Interviewer: A tryptophan stands out on one strand of this site, in an SCP domain-containing protein from Rotaria sordida.

The target is: MYYVDTDAEDTLGLTHHYRGLRHRLWHSRFARDMLKLHNYVRAYHSAPPLVKSRRLNKIAQSYAEYLAATSTFQHSGNQLGDESLGENLYMVWISDGQVQTSPEEAVESWYQEIAMHDFDRPTYSPETGHFTQLVWGSTRKLGVGIAYSPNGNEVYIVANYYPAGNIVNPGYFESNVLPLIY

The starting minibinder is: MVRIIARPSEDARVAADGTQLLDLIYFDEDGNVLGRDEVIIDADGDILLARYSQPQGDPARFTPELQAALRRLVAEGVDAVEFDTDPIDPDLLR

Predicted structure:
Amino acid sequence: MYYVDTDAEDTLGLTHHYRGLRHRLWHSRFARDMLKLHNYVRAYHSAPPLVKSRRLNKIAQSYAEYLAATSTFQHSGNQLGDESLGENLYMVWISDGQVQTSPEEAVESWYQEIAMHDFDRPTYSPETGHFTQLVWGSTRKLGVGIAYSPNGNEVYIVANYYPAGNIVNPGYFESNVLPLIY
Amino acid sequence: MVRIIARPSEDARVAADGTQLLDLIYFDEDGNVLGRDEVIIDADGDILLARYSQPQGDPARFTPELQAALRRLVAEGVDAVEFDTDPIDPDLLR
């Protein structure tokens, strides 16, 4: 299970160099497990696996850090060149202590919207947009960022997708948001 | 205007210490559901934890109105409370 980055790893007097390396390795594992979970559920929807994108990871990580530093929660509008990115966001706040989250928690929050999606008449809906992006068949690349607020009581997770899903033109939902296979 | 209804989650129960899980359900001006989030409250109705996937902007996160509504839910024992927030751009909720 992933844990909040804490000063416990500094009890040995490690330099900023070693502490920074361990933090980067932890973030890499978080992004790896987010990708694995995406591809696990995508397979049930006949969606090809996503591949990680280091460029999208940098974009998503920078935005997660912005959200955490400003305590705001809104979509970025970030682009890759001239093209829009898909984006799913997740955050947790707690009143006391250090917040914890997991890749499973974020993916479950987005995927559970499947309960409201109509596969007989698939279309965009605000209440299912995280799910439809998550399983969007034409999306190929994923980037993931995670950041904690300065006092550790908030955590922000950003997922960016390329090419973007949720295209509302006729035919796109039907071909990109496929039903579960059993 | 975004309308918010807070109510106990369908399968949730009030724990022995009085904590409970609530759904926050967001509606547009026409009554369509925009999305859902979760909060856990204590016995006094104070928010202990919030899990959000719906953007709502910084000033609206834990507004006095939401906090007061949740305290009423607990104090009055009602099944749901409703409150309105400032308009939220629908694109921010996607």

How do they meet?

Designer: The binder's fourth strand pairs with the target strand carrying that tryptophan, W93, while binder loops reach target F73 and E127. All structures and binding outcomes here come from computation, with nothing measured.

Interviewer: Take the binder mutation S to K at position 53.

Designer: This loop serine makes a backbone hydrogen bond to target H130. With lysine, predicted binding is improved, making this the incumbent. K53 keeps that bond, lies against target S109, W110, E113 and H130, hydrogen-bonds to the S109 backbone and forms a salt bridge with E113. Its length and charge probably both help.

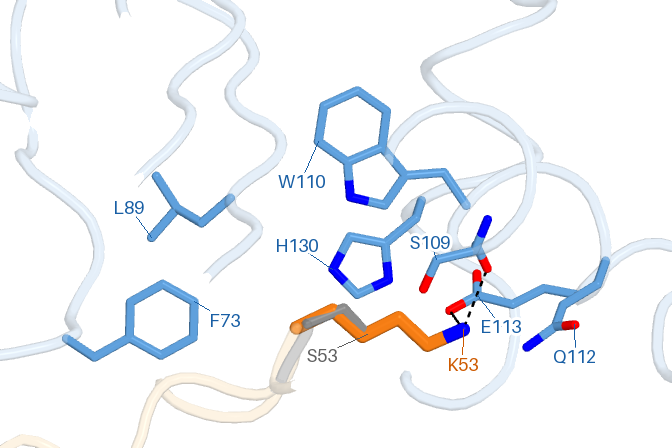
S to K at position 53 (old side chain gray, new orange), with target S109, W110, E113 and H130 in blue. Dashes in these pictures mark polar contacts in a single prediction; the discussion ignores those that don't recur across predictions.

Interviewer: What about I to M at position 47?

Designer: The loop isoleucine rests against target W93. Predicted binding is unchanged. Methionine makes the same contact, so either hydrophobic shape seems adequate.

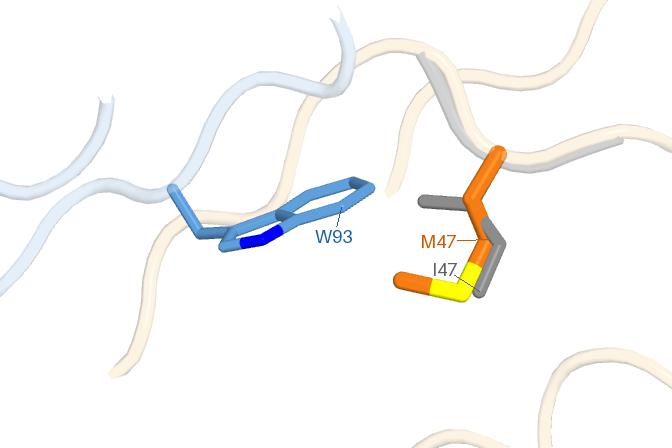
I to M at position 47, with target W93.

Interviewer: And L to F at position 93, in the binder's tail?

Designer: The leucine has no stable target contact. The mutation is predicted to be neutral. Phenylalanine only grazes target Y124 and P126, while binder R94 loses its contacts with target H75 and Y124.

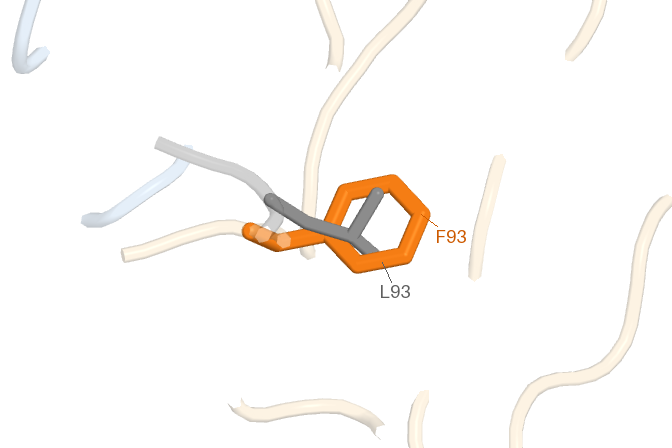
L to F at position 93, with no target residue near enough to draw.

Interviewer: G to A at position 57?

Designer: This loop glycine bonds backbone to backbone with target F73. Alanine leaves predicted binding unchanged. It gives up that bond and skims target Q74. Binder P55 and R94 lose packing while binder F62 gains target W93, perhaps in compensation.

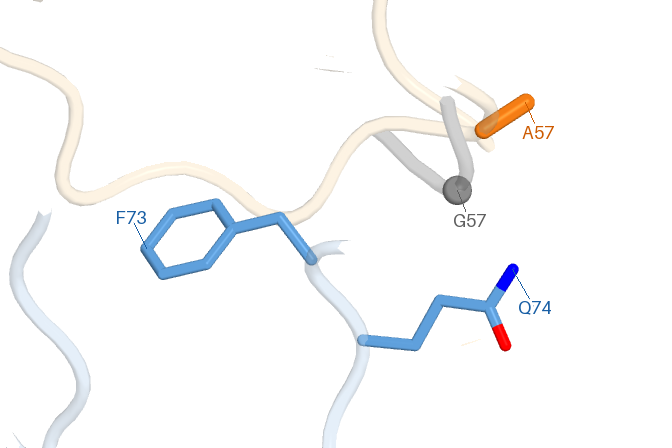
G to A at position 57, with target F73 and Q74.

Interviewer: How does R to Y at position 51 fare?

Designer: On the pairing strand, the arginine contacts target Y90 and V92 and forms a salt bridge with E105. The variant is level with the incumbent by the score. Tyrosine retains only V92, and binder L49 and R94 also shed contacts. Those losses leave the tie unexplained.

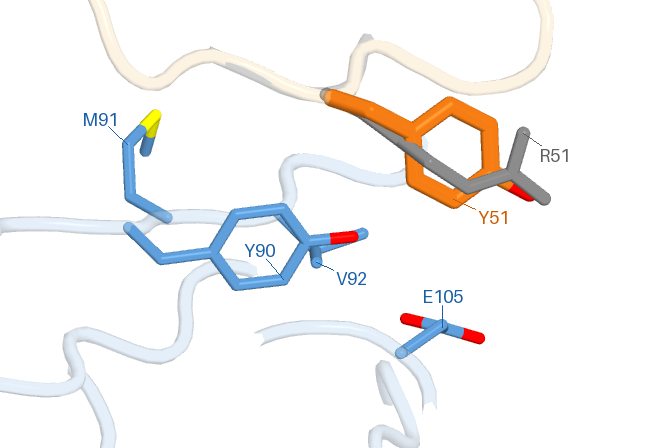
R to Y at position 51, with target Y90, V92 and E105.

Interviewer: L to I at position 92?

Designer: This tail leucine brushes target H75. The swap is predicted to be neutral. Isoleucine brushes target Q74 instead, so the position looks peripheral.

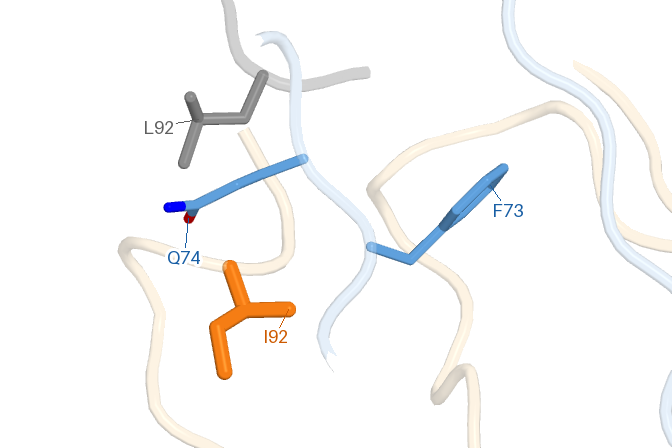
L to I at position 92, with target F73 and Q74 and the old binder overlaid on the new pose.

Interviewer: L to V at position 34?

Designer: The leucine, on the third strand, leans on target P126. Predicted binding is unchanged. Valine still reaches the proline, suggesting a smaller hydrophobic group suffices.

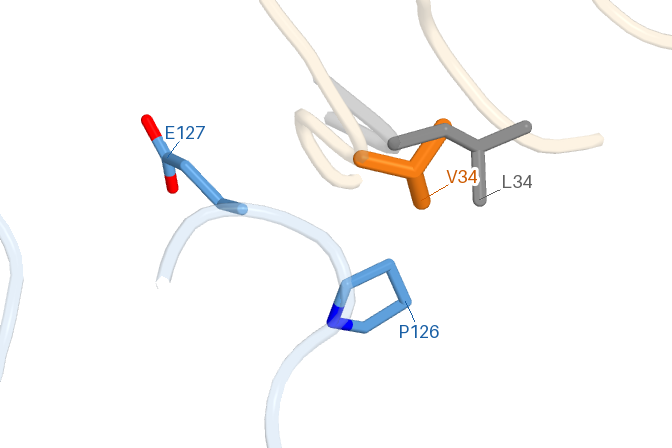
L to V at position 34, with target P126 and E127.

Interviewer: What happens with R to E at position 94?

Designer: The terminal arginine has a backbone hydrogen bond to target H75 and lies against Y124. Reversing its charge is predicted to be neutral. Glutamate only skims target H75, Y124 and P126, so the tail apparently contributes little.

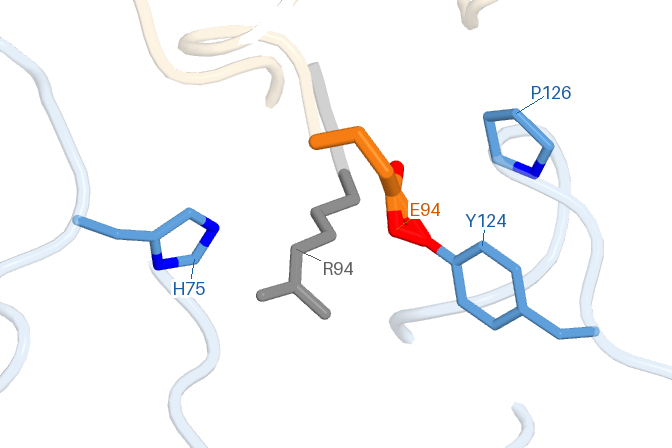
R to E at position 94, with target H75, Y124 and P126.

Interviewer: Q to K at position 56?

Designer: The loop glutamine shares a backbone hydrogen bond with target F73. This variant is superior by the score and becomes the incumbent, carrying K53 and K56. Lysine keeps the same bond, and binder R94 loses its bond to target H75. The contacts don't account for the gain.

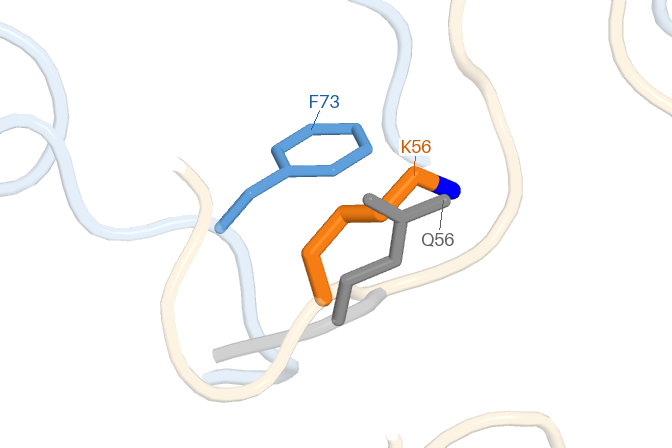
Q to K at position 56, with target F73.

Interviewer: P to V at position 59?

Designer: The loop proline lightly touches target S71 and F73. With valine, predicted binding is unchanged. It nestles against target S71, F73 and M91 and adds a backbone hydrogen bond with S71. Binder A50 loses its packing on target W93, which may cancel the benefit.

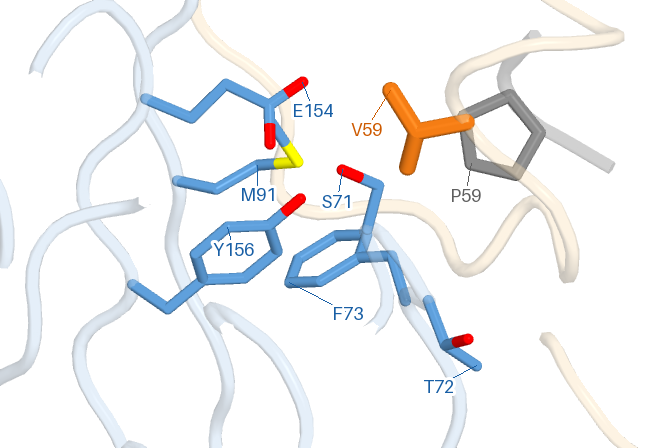
P to V at position 59, with target S71, F73 and M91.

Interviewer: G to V at position 35?

Designer: This third-strand glycine just grazes target E127. The mutation is predicted to be strongly deleterious. Valine finds no lasting contact, and binder L48 loses a hydrogen bond to target S95, though binder P59 gains packing on target F73. Possibly the binder needs glycine's small size or backbone freedom here.

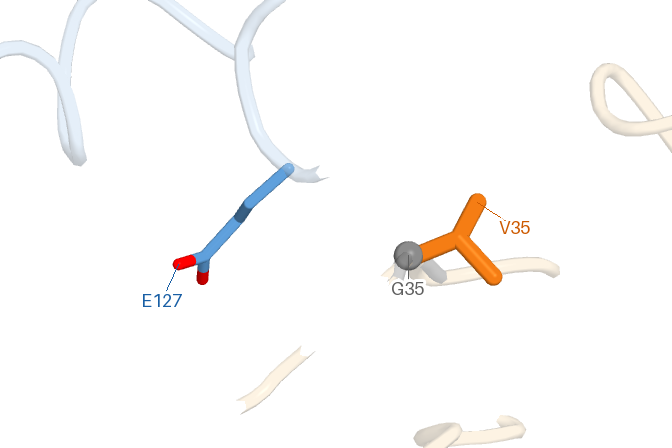
G to V at position 35, with target E127.

Interviewer: Q to L at position 54?

Designer: The loop glutamine sits loosely by target F73, E113 and H130. The variant ties with the incumbent by the score. Leucine stays loosely by F73 and H130. Binder L48 again loses that bond to target S95, so this loss alone is unlikely to explain the result at position 35.

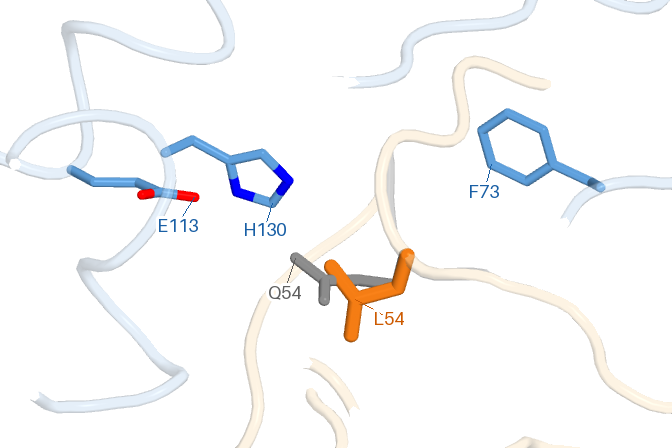
Q to L at position 54, with target F73, E113 and H130.

Interviewer: A to M at position 50?

Designer: On the pairing strand, alanine bonds backbone to backbone with target W93 and also packs against it. Predicted binding is improved, and M50 joins both lysines in the incumbent. Methionine keeps both interactions, and binder P59 gains packing on target F73. The longer side chain plausibly covers more of the tryptophan ring.

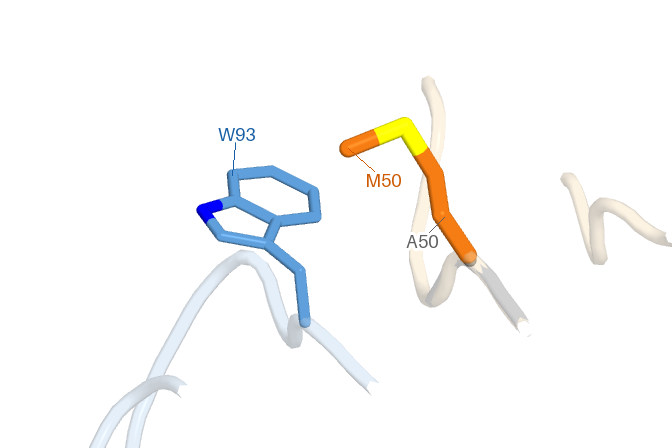
A to M at position 50, with target W93.

Interviewer: K to Y at position 53?

Designer: The lysine contacts target S109, W110 and H130 and forms the salt bridge with E113. Tyrosine is far inferior by the score. It lies against target Y90 and S109 and keeps the backbone bond to H130, but loses W110, E113 and the hydrogen bond to S109. Bulk apparently cannot replace a flexible, positively charged chain here.

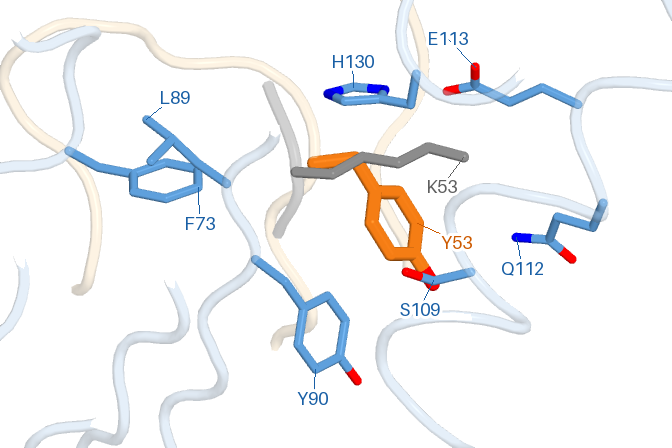
K to Y at position 53, with target Y90, S109, E113 and H130.

Interviewer: E to D at position 38?

Designer: This third-strand glutamate makes only glancing contact with target Q112. Predicted binding is reduced. Aspartate has no stable target contact, and binder R51, G57 and P59 lose interactions with target E105, F73 and S71, respectively. The shorter side chain may disturb the binder's seating indirectly.

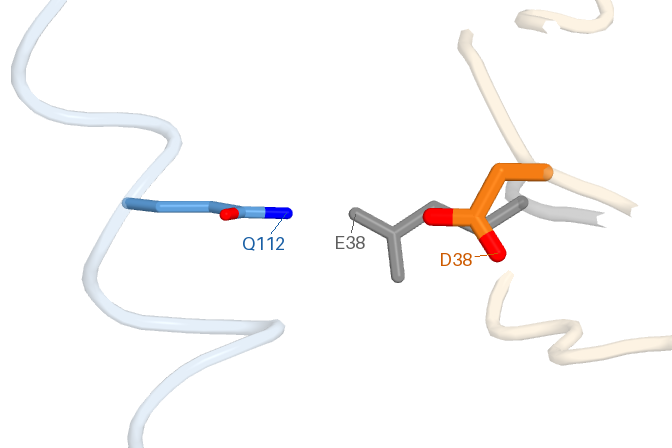
E to D at position 38, with target Q112.

Interviewer: Which design comes out best overall?

Designer: The incumbent with M50, K53 and K56. It is far superior to the start by the score, and its interface is predicted with confidence.

Its sequence is: MVRIIARPSEDARVAADGTQLLDLIYFDEDGNVLGRDEVIIDADGDILLMRYKQPKGDPARFTPELQAALRRLVAEGVDAVEFDTDPIDPDLLR

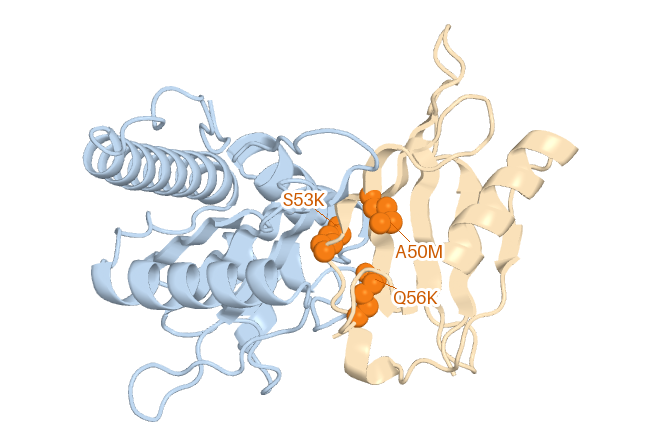
The final complex, with the target pale blue, the binder pale orange and the mutated side chains as orange spheres.

Interviewer: What does this target want from a binder?

Designer: The predictions favor a strand whose backbone, at binder positions 48, 50 and 52, pairs with target S95, W93 and M91. Methionine is preferred to alanine at 50, against W93. Position 53 wants a long, positive side chain reaching target E113. Lysine is also favored at 56, for unclear reasons, in the loop that bonds to target F73.

Hydrophobic residues at 47, 49 and 52 cover target W93, V92 and F73, while positions 34, 47 and the tail tolerate the substitutions tried. The predictions argue against tyrosine at 53, valine at 35 and aspartate at 38. Keep G35 and E38, even though they hardly contact the target.